Researcher: A phenylalanine on a loop marks this site on the target, an HTH hxlR-type domain-containing protein from Thermoplasma. The binder is a 92-residue minibinder.

The target sequence is MDKGETCPIVEAIREVGNENDLLVIRFLSDGSLGFNDMLRMAGNMSPKTLSNTLKRLQEKGIIARNVVSTQPFRVMYSLTQKGMDLKVVLNDLKAWGSKWLMTYNSYYVTNSQDSL

The starting binder is MSPEELTRIYDEVKEEALALVRRELEAEGIPPAKLEELVEQAEMMLKHGFEVASPIFRAQGGSDEDEAAFKRLMEDVMAEVRREVARRARAQ

Predicted complex (target, then binder):
Amino acid sequence: MDKGETCPIVEAIREVGNENDLLVIRFLSDGSLGFNDMLRMAGNMSPKTLSNTLKRLQEKGIIARNVVSTQPFRVMYSLTQKGMDLKVVLNDLKAWGSKWLMTYNSYYVTNSQDSL
Amino acid sequence: MSPEELTRIYDEVKEEALALVRRELEAEGIPPAKLEELVEQAEMMLKHGFEVASPIFRAQGGSDEDEAAFKRLMEDVMAEVRREVARRARAQ
Repeated sequence: MDKGETCPIVEAIREVGNENDLLVIRFLSDGSLGFNDMLRMAGNMSPKTLSNTLKRLQEKGIIARNVVSTQPFRVMYSLTQKGMDLKVVLNDLKAWGSKWLMTYNSYYVTNSQDSL
Repeated sequence: MSPEELTRIYDEVKEEALALVRRELEAEGIPPAKLEELVEQAEMMLKHGFEVASPIFRAQGGSDEDEAAFKRLMEDVMAEVRREVARRARAQ
């Protein structure tokens, strides 16, 4: 079990191994975004799923929610330092995925951002 | 503001927002099945906005100015939801 004998990799997977968690962290890697911005980027993710993902990441201290204006009301999400430290992990996953997975899927997955 | 006051205002804005979304989608000729899906998504977006906004106003008193500010804030959420639903209606 995990009591007193934990592997840091297993703990990291428990923390952020959810695909939706990683997608949101990836979205926020380039800067702050609002809820609807992330819905547009996520494609098929329901608003309920995104809302729950944001709550989970906020509870884990990976993202912060900031009210940037109240007139008009505007809320932005950004990575905390804990979340920013995951950028290296995400960059390595991206590199690995690009090398091994995207060559046979890149033209058929269609929802990646333009190949930049 | 109390949870009851916040919920009352939210329910009023939600009812208005969903009625407007429905009328706008009908005016665009959105098929009934897709229309109901989009209305459900609109409600989920409004609920998210309420969950974000309500803690801000629970710490404040229940003055008429506080109620007006919360209502205005929820109307901003409604405007964003209407724009996003319109975008989704056209994306498919």

How do they meet?

Modeller: That phenylalanine, target F73, lies against the binder's second and third helices, which also reach helical target residues such as R40, P47 and K48. None of these binders has been made or assayed, so all structures and binding effects are predictions. Each mutant is compared with the parent, the best design so far.

Researcher: Binder Q41, in helix 2, rests on target P47. Binder E84, in helix 3, touches target N36 and forms a salt bridge with R40. What do Q41→H and E84→M do together?

Modeller: Predicted affinity decreases sharply, and no reliable binding pose emerges. Losing the salt bridge may contribute, but this mutant cannot separate the two substitutions.

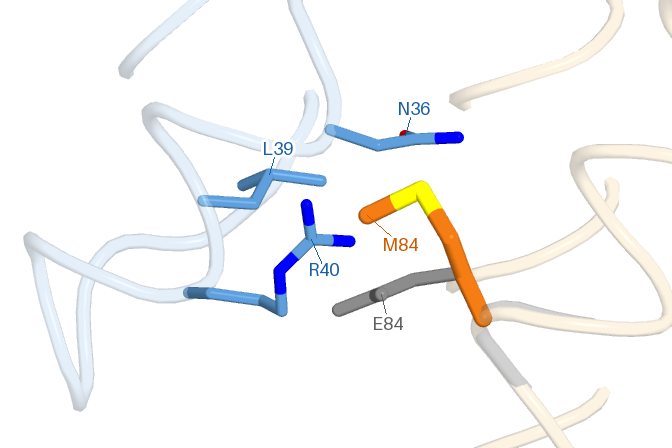
E84→M overlaid on the parent's pose, with the old side chain gray, the new one orange, and target N36, L39 and R40 blue. These views use one predicted model apiece and draw its polar contacts as dashes; the description keeps to bonds found in a majority of the models.

Researcher: In helix 3, binder R72 hydrogen-bonds to the backbone of target T70 and touches Q71, while binder R87 lies against the similarly charged target R40. What about R72→L with R87→K?

Modeller: The predicted loss is large, and the binder's placement is uncertain. Leucine's side chain cannot make that hydrogen bond, and lysine keeps a positive charge beside R40, so the pair may sacrifice a contact without relieving repulsion.

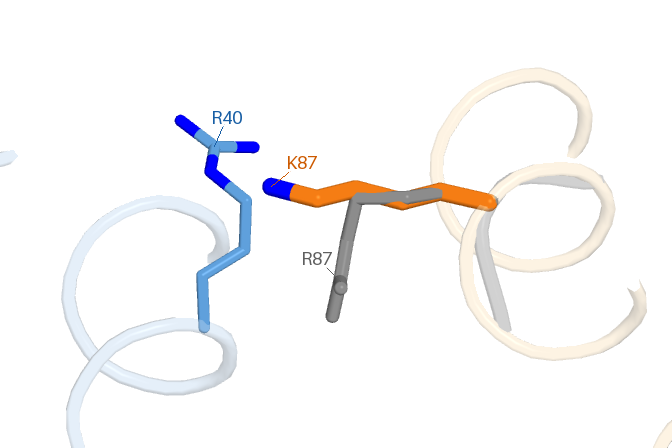
R87→K beside target R40, overlaid on the parent's pose.

Researcher: And E84→M alone, replacing the glutamate that meets target N36 and R40?

Modeller: It is predicted to bind much worse, with no dependable pose. The likely cost is removing a countercharge for target R40 while binder R87 still sits close by.

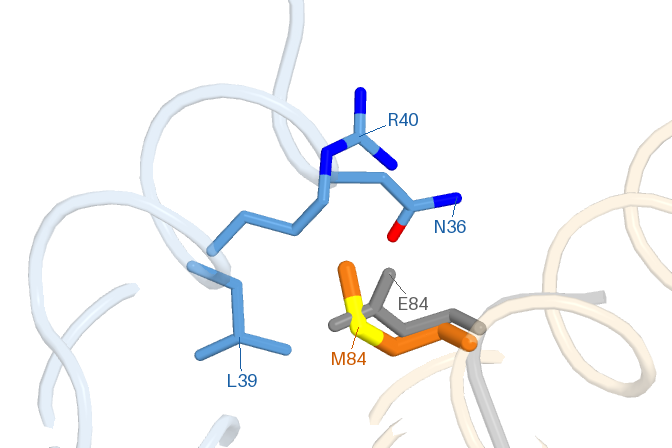
E84→M with target N36, L39 and R40.

Researcher: In helix 2, binder Q41 touches target P47, and binder A53 touches target F73. How does Q41→M with A53→I fare?

Modeller: The modelled interaction gets far weaker, leaving no trustworthy contacts to inspect. A branched isoleucine might crowd F73 where alanine fits, though the methionine could also be responsible.

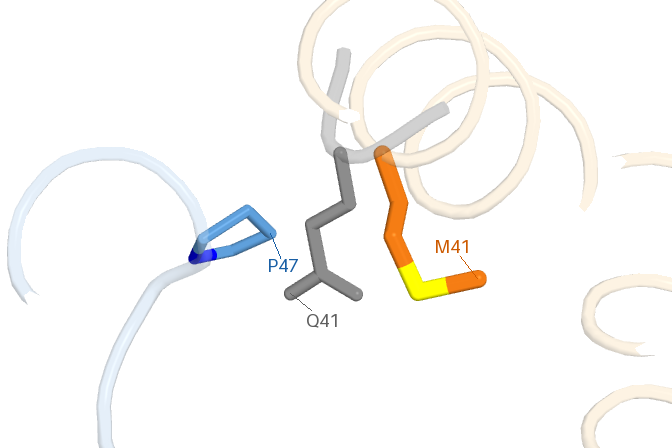
Q41→M beside target P47.

Researcher: Binder V52, also in helix 2, sits against R65 and V75 on the target's strands. What follows from V52→N?

Modeller: Predicted affinity decreases. The asparagine hydrogen-bonds to target R65 and Y77 and touches F73 and V75, but those bonds may not repay the cost of taking a polar amide out of water and into valine's place.

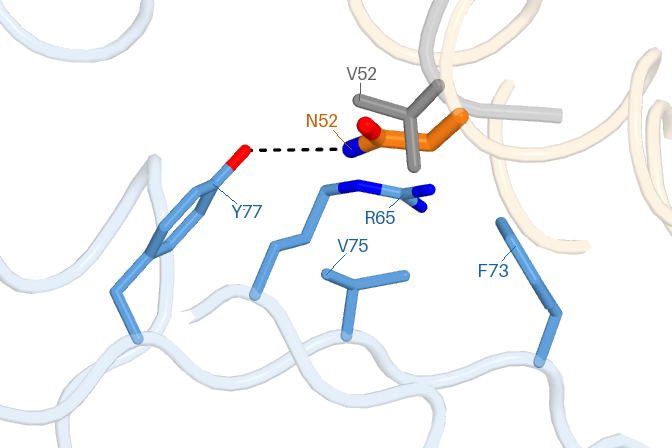
V52→N among target R65, F73, V75 and Y77.

Researcher: What if A53→Y, at the contact with target F73, accompanies R87→Q, next to target R40?

Modeller: That mutant is predicted to bind worse, and its pose is unresolved. Glutamine removes a repelling charge, but tyrosine may be too bulky beside F73. Neither effect is isolated.

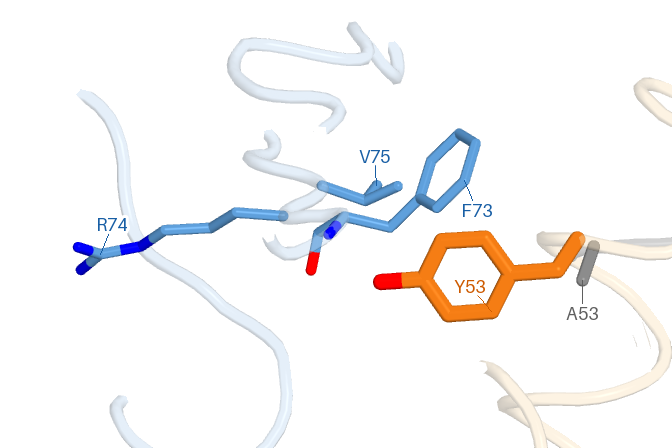
A53→Y with target F73, R74 and V75.

Researcher: Take A53→S at that same F73 contact, with E84→W replacing the salt bridge partner of target R40.

Modeller: There is a large predicted loss and no clear docking arrangement. Tryptophan, like methionine, removes the negative charge, while serine puts a hydroxyl against an aromatic ring. Either could hurt.

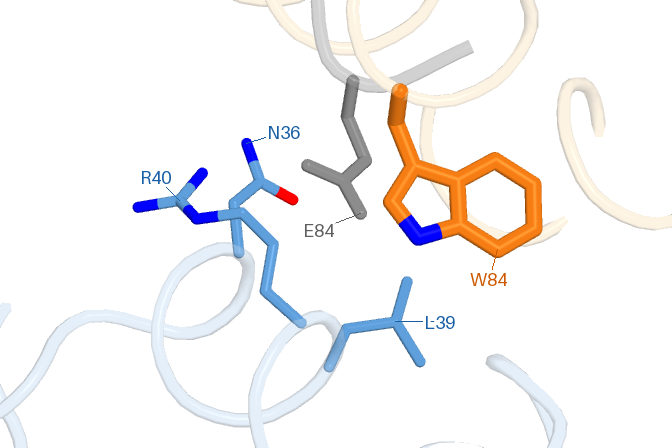
E84→W with target N36, L39 and R40.

Researcher: Binder D76, in helix 3, touches target P72 and F73 and hydrogen-bonds to the F73 backbone. What does D76→Q do?

Modeller: The modelled interaction gets weaker. Glutamine is longer and neutral but can still form hydrogen bonds, and without a reliable pose the cause stays open. The starting design remains the parent.

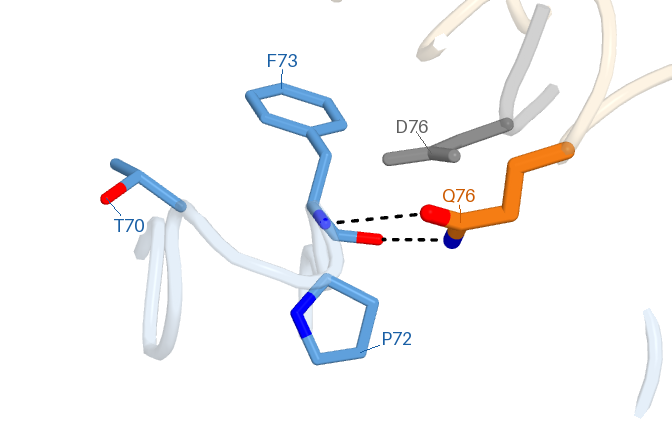
D76→Q beside target T70, P72 and F73.

Researcher: Binder E84 attracts target R40, while binder R87 presents a like charge to it. What happens with E84→M and R87→E together?

Modeller: Predicted affinity increases greatly, and this mutant becomes the parent. E87 now makes the salt bridge with R40, while M84 lies against target N36, L39 and R40. Elsewhere, binder L73 gains contact with target T70, and binder D76 stops packing against target F73.

Since E84→M alone gives a large predicted loss, R87→E makes the difference in this setting. It probably turns repulsion into attraction, freeing position 84 for nonpolar packing.

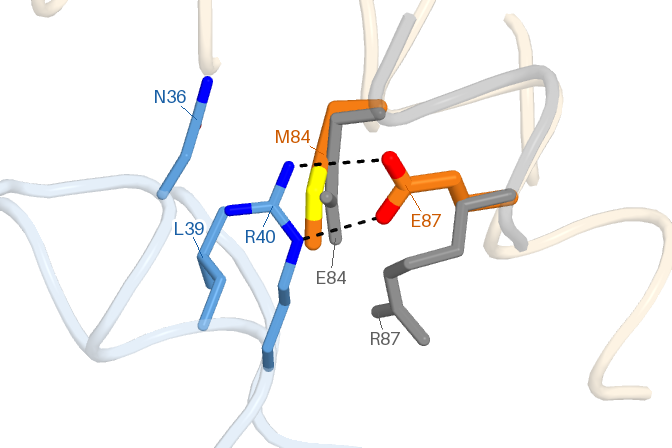
E84→M and R87→E with target N36, L39 and R40.

Researcher: In this parent, binder V52 touches target R65, F73 and V75. How does V52→N fare here?

Modeller: It is predicted to bind far worse, with no convincing pose. Asparagine falls short in both backgrounds, suggesting that this patch prefers a nonpolar side chain.

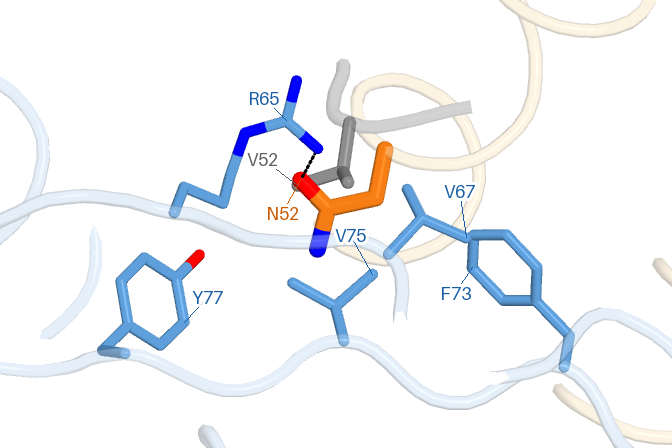
V52→N among target R65, V67, F73, V75 and Y77.

Researcher: The binder's own residue 73, a leucine in helix 3, touches target T70 and F73. What about L73→I?

Modeller: That gives a predicted gain and is carried forward. Isoleucine touches the same residues, and binder D76 regains its packing against target F73. Branching closer to the backbone may fit this loop more snugly.

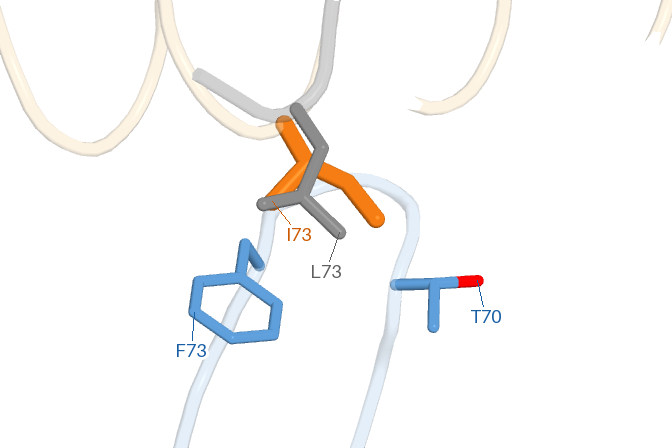
Binder L73→I against target T70 and F73.

Researcher: Binder M44, in helix 2, lies across target P47 and K48. What comes of M44→R together with A53→V, beside target F73?

Modeller: Predicted affinity decreases steeply, and the binder cannot be placed with confidence. Arginine may repel K48, and valine may crowd F73. Every replacement of A53 has come with another substitution, so its apparent preference for alanine is tentative.

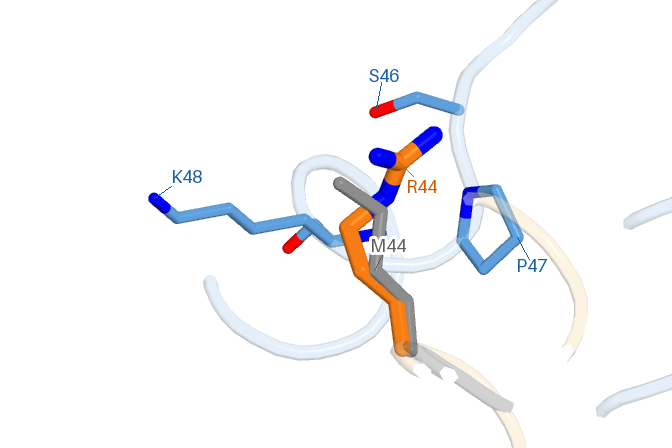
M44→R near target S46, P47 and K48, overlaid on the parent's pose.

Researcher: And M44→D at that P47 and K48 contact, with D76→Q where the binder meets target P72 and F73?

Modeller: The modelled interaction gets stronger, so both enter the parent. D44 touches K48 but not P47. Q76 keeps the backbone hydrogen bond and packing with F73 but leaves P72, and binder I73 loses contact with target T70.

An acid plausibly suits the positive K48, although no salt bridge appears. D76→Q alone gives a predicted loss in the starting design, but the background has changed, so neither substitution can take sole credit.

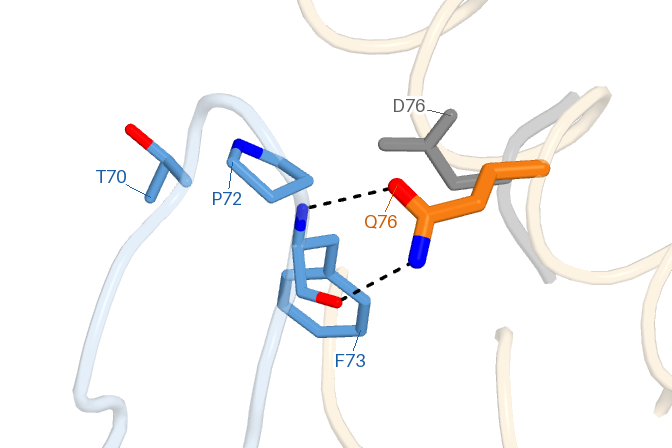
D76→Q with target T70, P72 and F73.

Researcher: Binder V52 rests on target R65 and V75, while binder E80, in helix 3, only grazes target N36. What do V52→T and E80→V do?

Modeller: They bring a large predicted loss, with no settled pose. Threonine resembles valine in shape but adds a hydroxyl, so polarity at position 52 may again be the trouble. A cost from E80→V cannot be excluded.

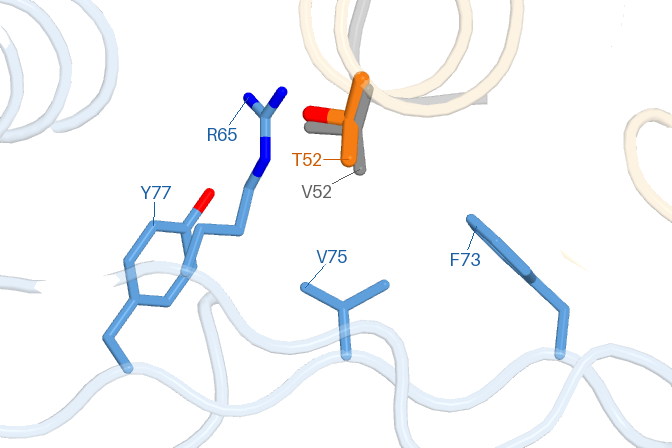
V52→T among target R65, F73, V75 and Y77, overlaid on the parent's pose.

Researcher: Binder R72 now just brushes target Q71. What about R72→F?

Modeller: The mutant is predicted to bind much worse and has no reliable pose. So faint a contact does not explain a change this large.

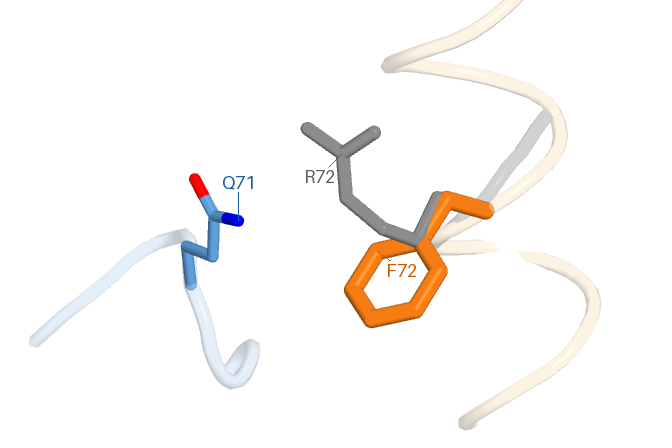
R72→F beside target Q71, overlaid on the parent's pose.

Researcher: Binder Q76 hydrogen-bonds to the backbone of target F73, and binder E87 pairs with target R40. How does Q76→K with E87→D turn out?

Modeller: The modelled interaction gets much weaker, and the arrangement becomes uncertain. Aspartate keeps the charge but may be too short to reach R40 well, while lysine may fit the loop backbone poorly. Their shares are unknown.

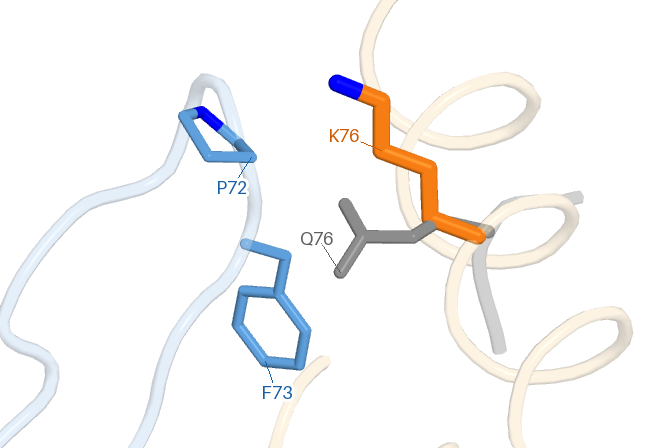
Q76→K beside target P72 and F73, overlaid on the parent's pose.

Researcher: What does E80→Q do to the binder's light contact with target N36?

Modeller: Predicted affinity is essentially unchanged, and the parent stays. Q80 skims target N36 and F73. Binder I73 regains target T70, while binder Q76 loses its packing on F73 and binder R88 loses a hydrogen bond to the backbone of target G43. The charge at position 80 seems dispensable.

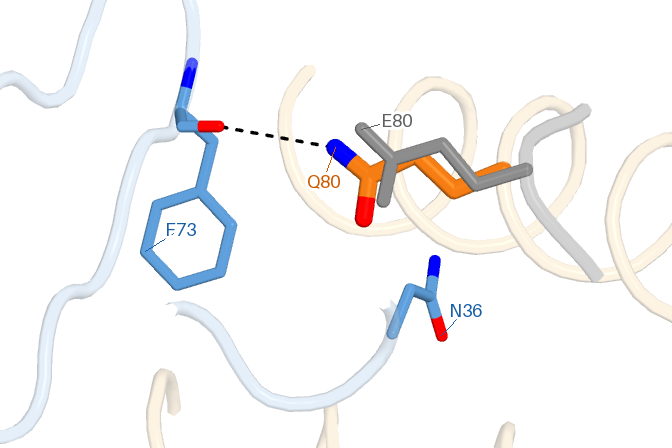
E80→Q with target N36 and F73.

Researcher: In helix 2, binder D44 touches target K48, and binder I56 touches target V67. What about D44→E with I56→V?

Modeller: It is predicted to bind about equally well, and neither substitution is kept. E44 reaches target P47 and K48 and hydrogen-bonds to the K48 backbone, while V56 only grazes target V67 and F73. Binder R88 also gains contact with target L39. The longer acid may offset the smaller hydrophobic residue, or both changes may matter little.

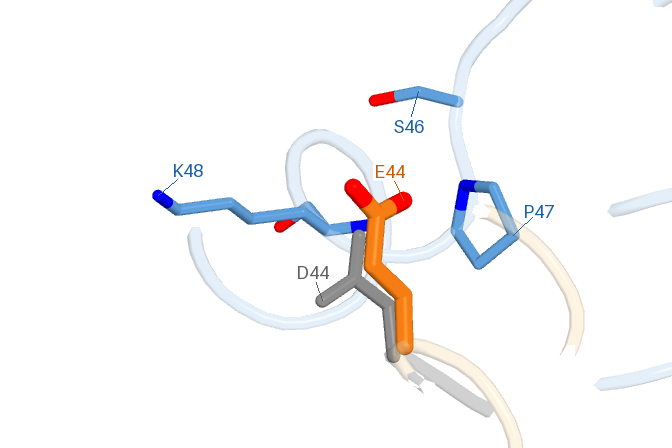
D44→E near target S46, P47 and K48.

Researcher: Binder I73 touches target F73, and binder M84 lies against target N36, L39 and R40. What if I73→L and M84→E restore the starting residues?

Modeller: Predicted affinity decreases greatly. L73 still touches F73, and binder D44 gains target P47. E84 touches N36 and forms a salt bridge with R40, but the L39 contact is gone. With E87 already available to R40, nonpolar packing at 84 may be worth more than another acid, though undoing the isoleucine probably contributes too.

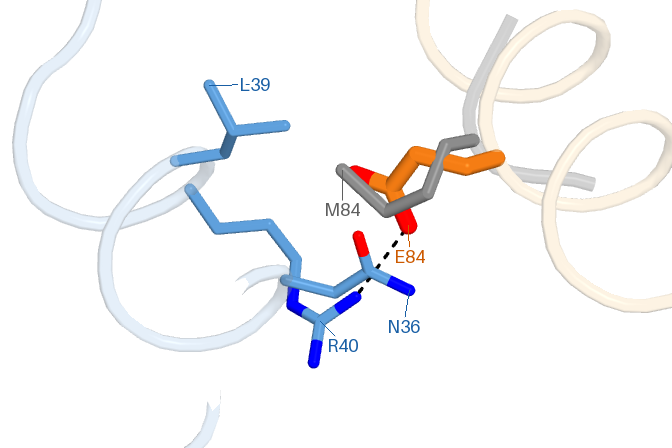
M84→E with target N36, L39 and R40.

Researcher: Which design is best overall?

Modeller: The one carrying M44→D, L73→I, D76→Q, E84→M and R87→E. It is predicted to bind far better than the starting design, with a confidently modelled interface.

Its sequence is MSPEELTRIYDEVKEEALALVRRELEAEGIPPAKLEELVEQAEDMLKHGFEVASPIFRAQGGSDEDEAAFKRIMEQVMAEVRRMVAERARAQ

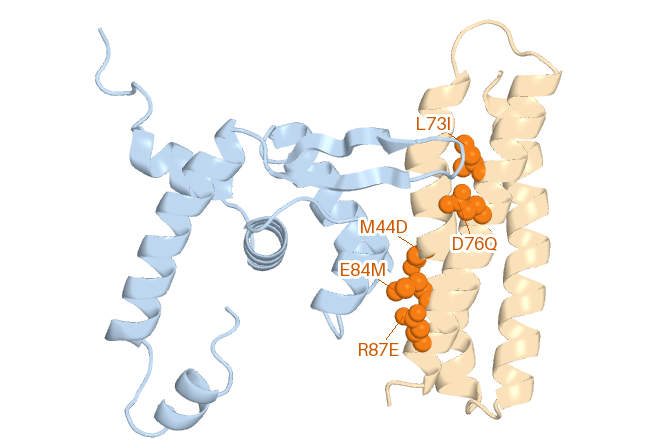
The whole final complex, with the target pale blue, the binder pale orange, and side chains that differ from the start as orange spheres.

Researcher: What does this target want from a binder?

Modeller: Around target R40, the predictions favor glutamate at binder position 87 for the salt bridge, combined with methionine at 84 to reach target L39. Around target F73, they favor compact nonpolar packing from binder A53, I73 and V77, with a hydrogen bond from position 76 to the loop backbone. Binder V52 suits the strand surface at target R65 and V75, and an acid at 44, seen only alongside Q76, appears to suit target K48.

Other contacts stand in the model without being varied. Binder M45 lies on target L39 and P47, binder H48 hydrogen-bonds to target S51 and Y77, and binder R88 bonds to the backbone of target G43 and M45.

The predictions argue against a polar residue at 52, phenylalanine at 72, and leaving target R40 without an acidic partner. Less certainly, because the evidence comes from paired substitutions, they disfavor anything larger than alanine at 53, a positive charge at 44 or 76, and a shorter acid at 87.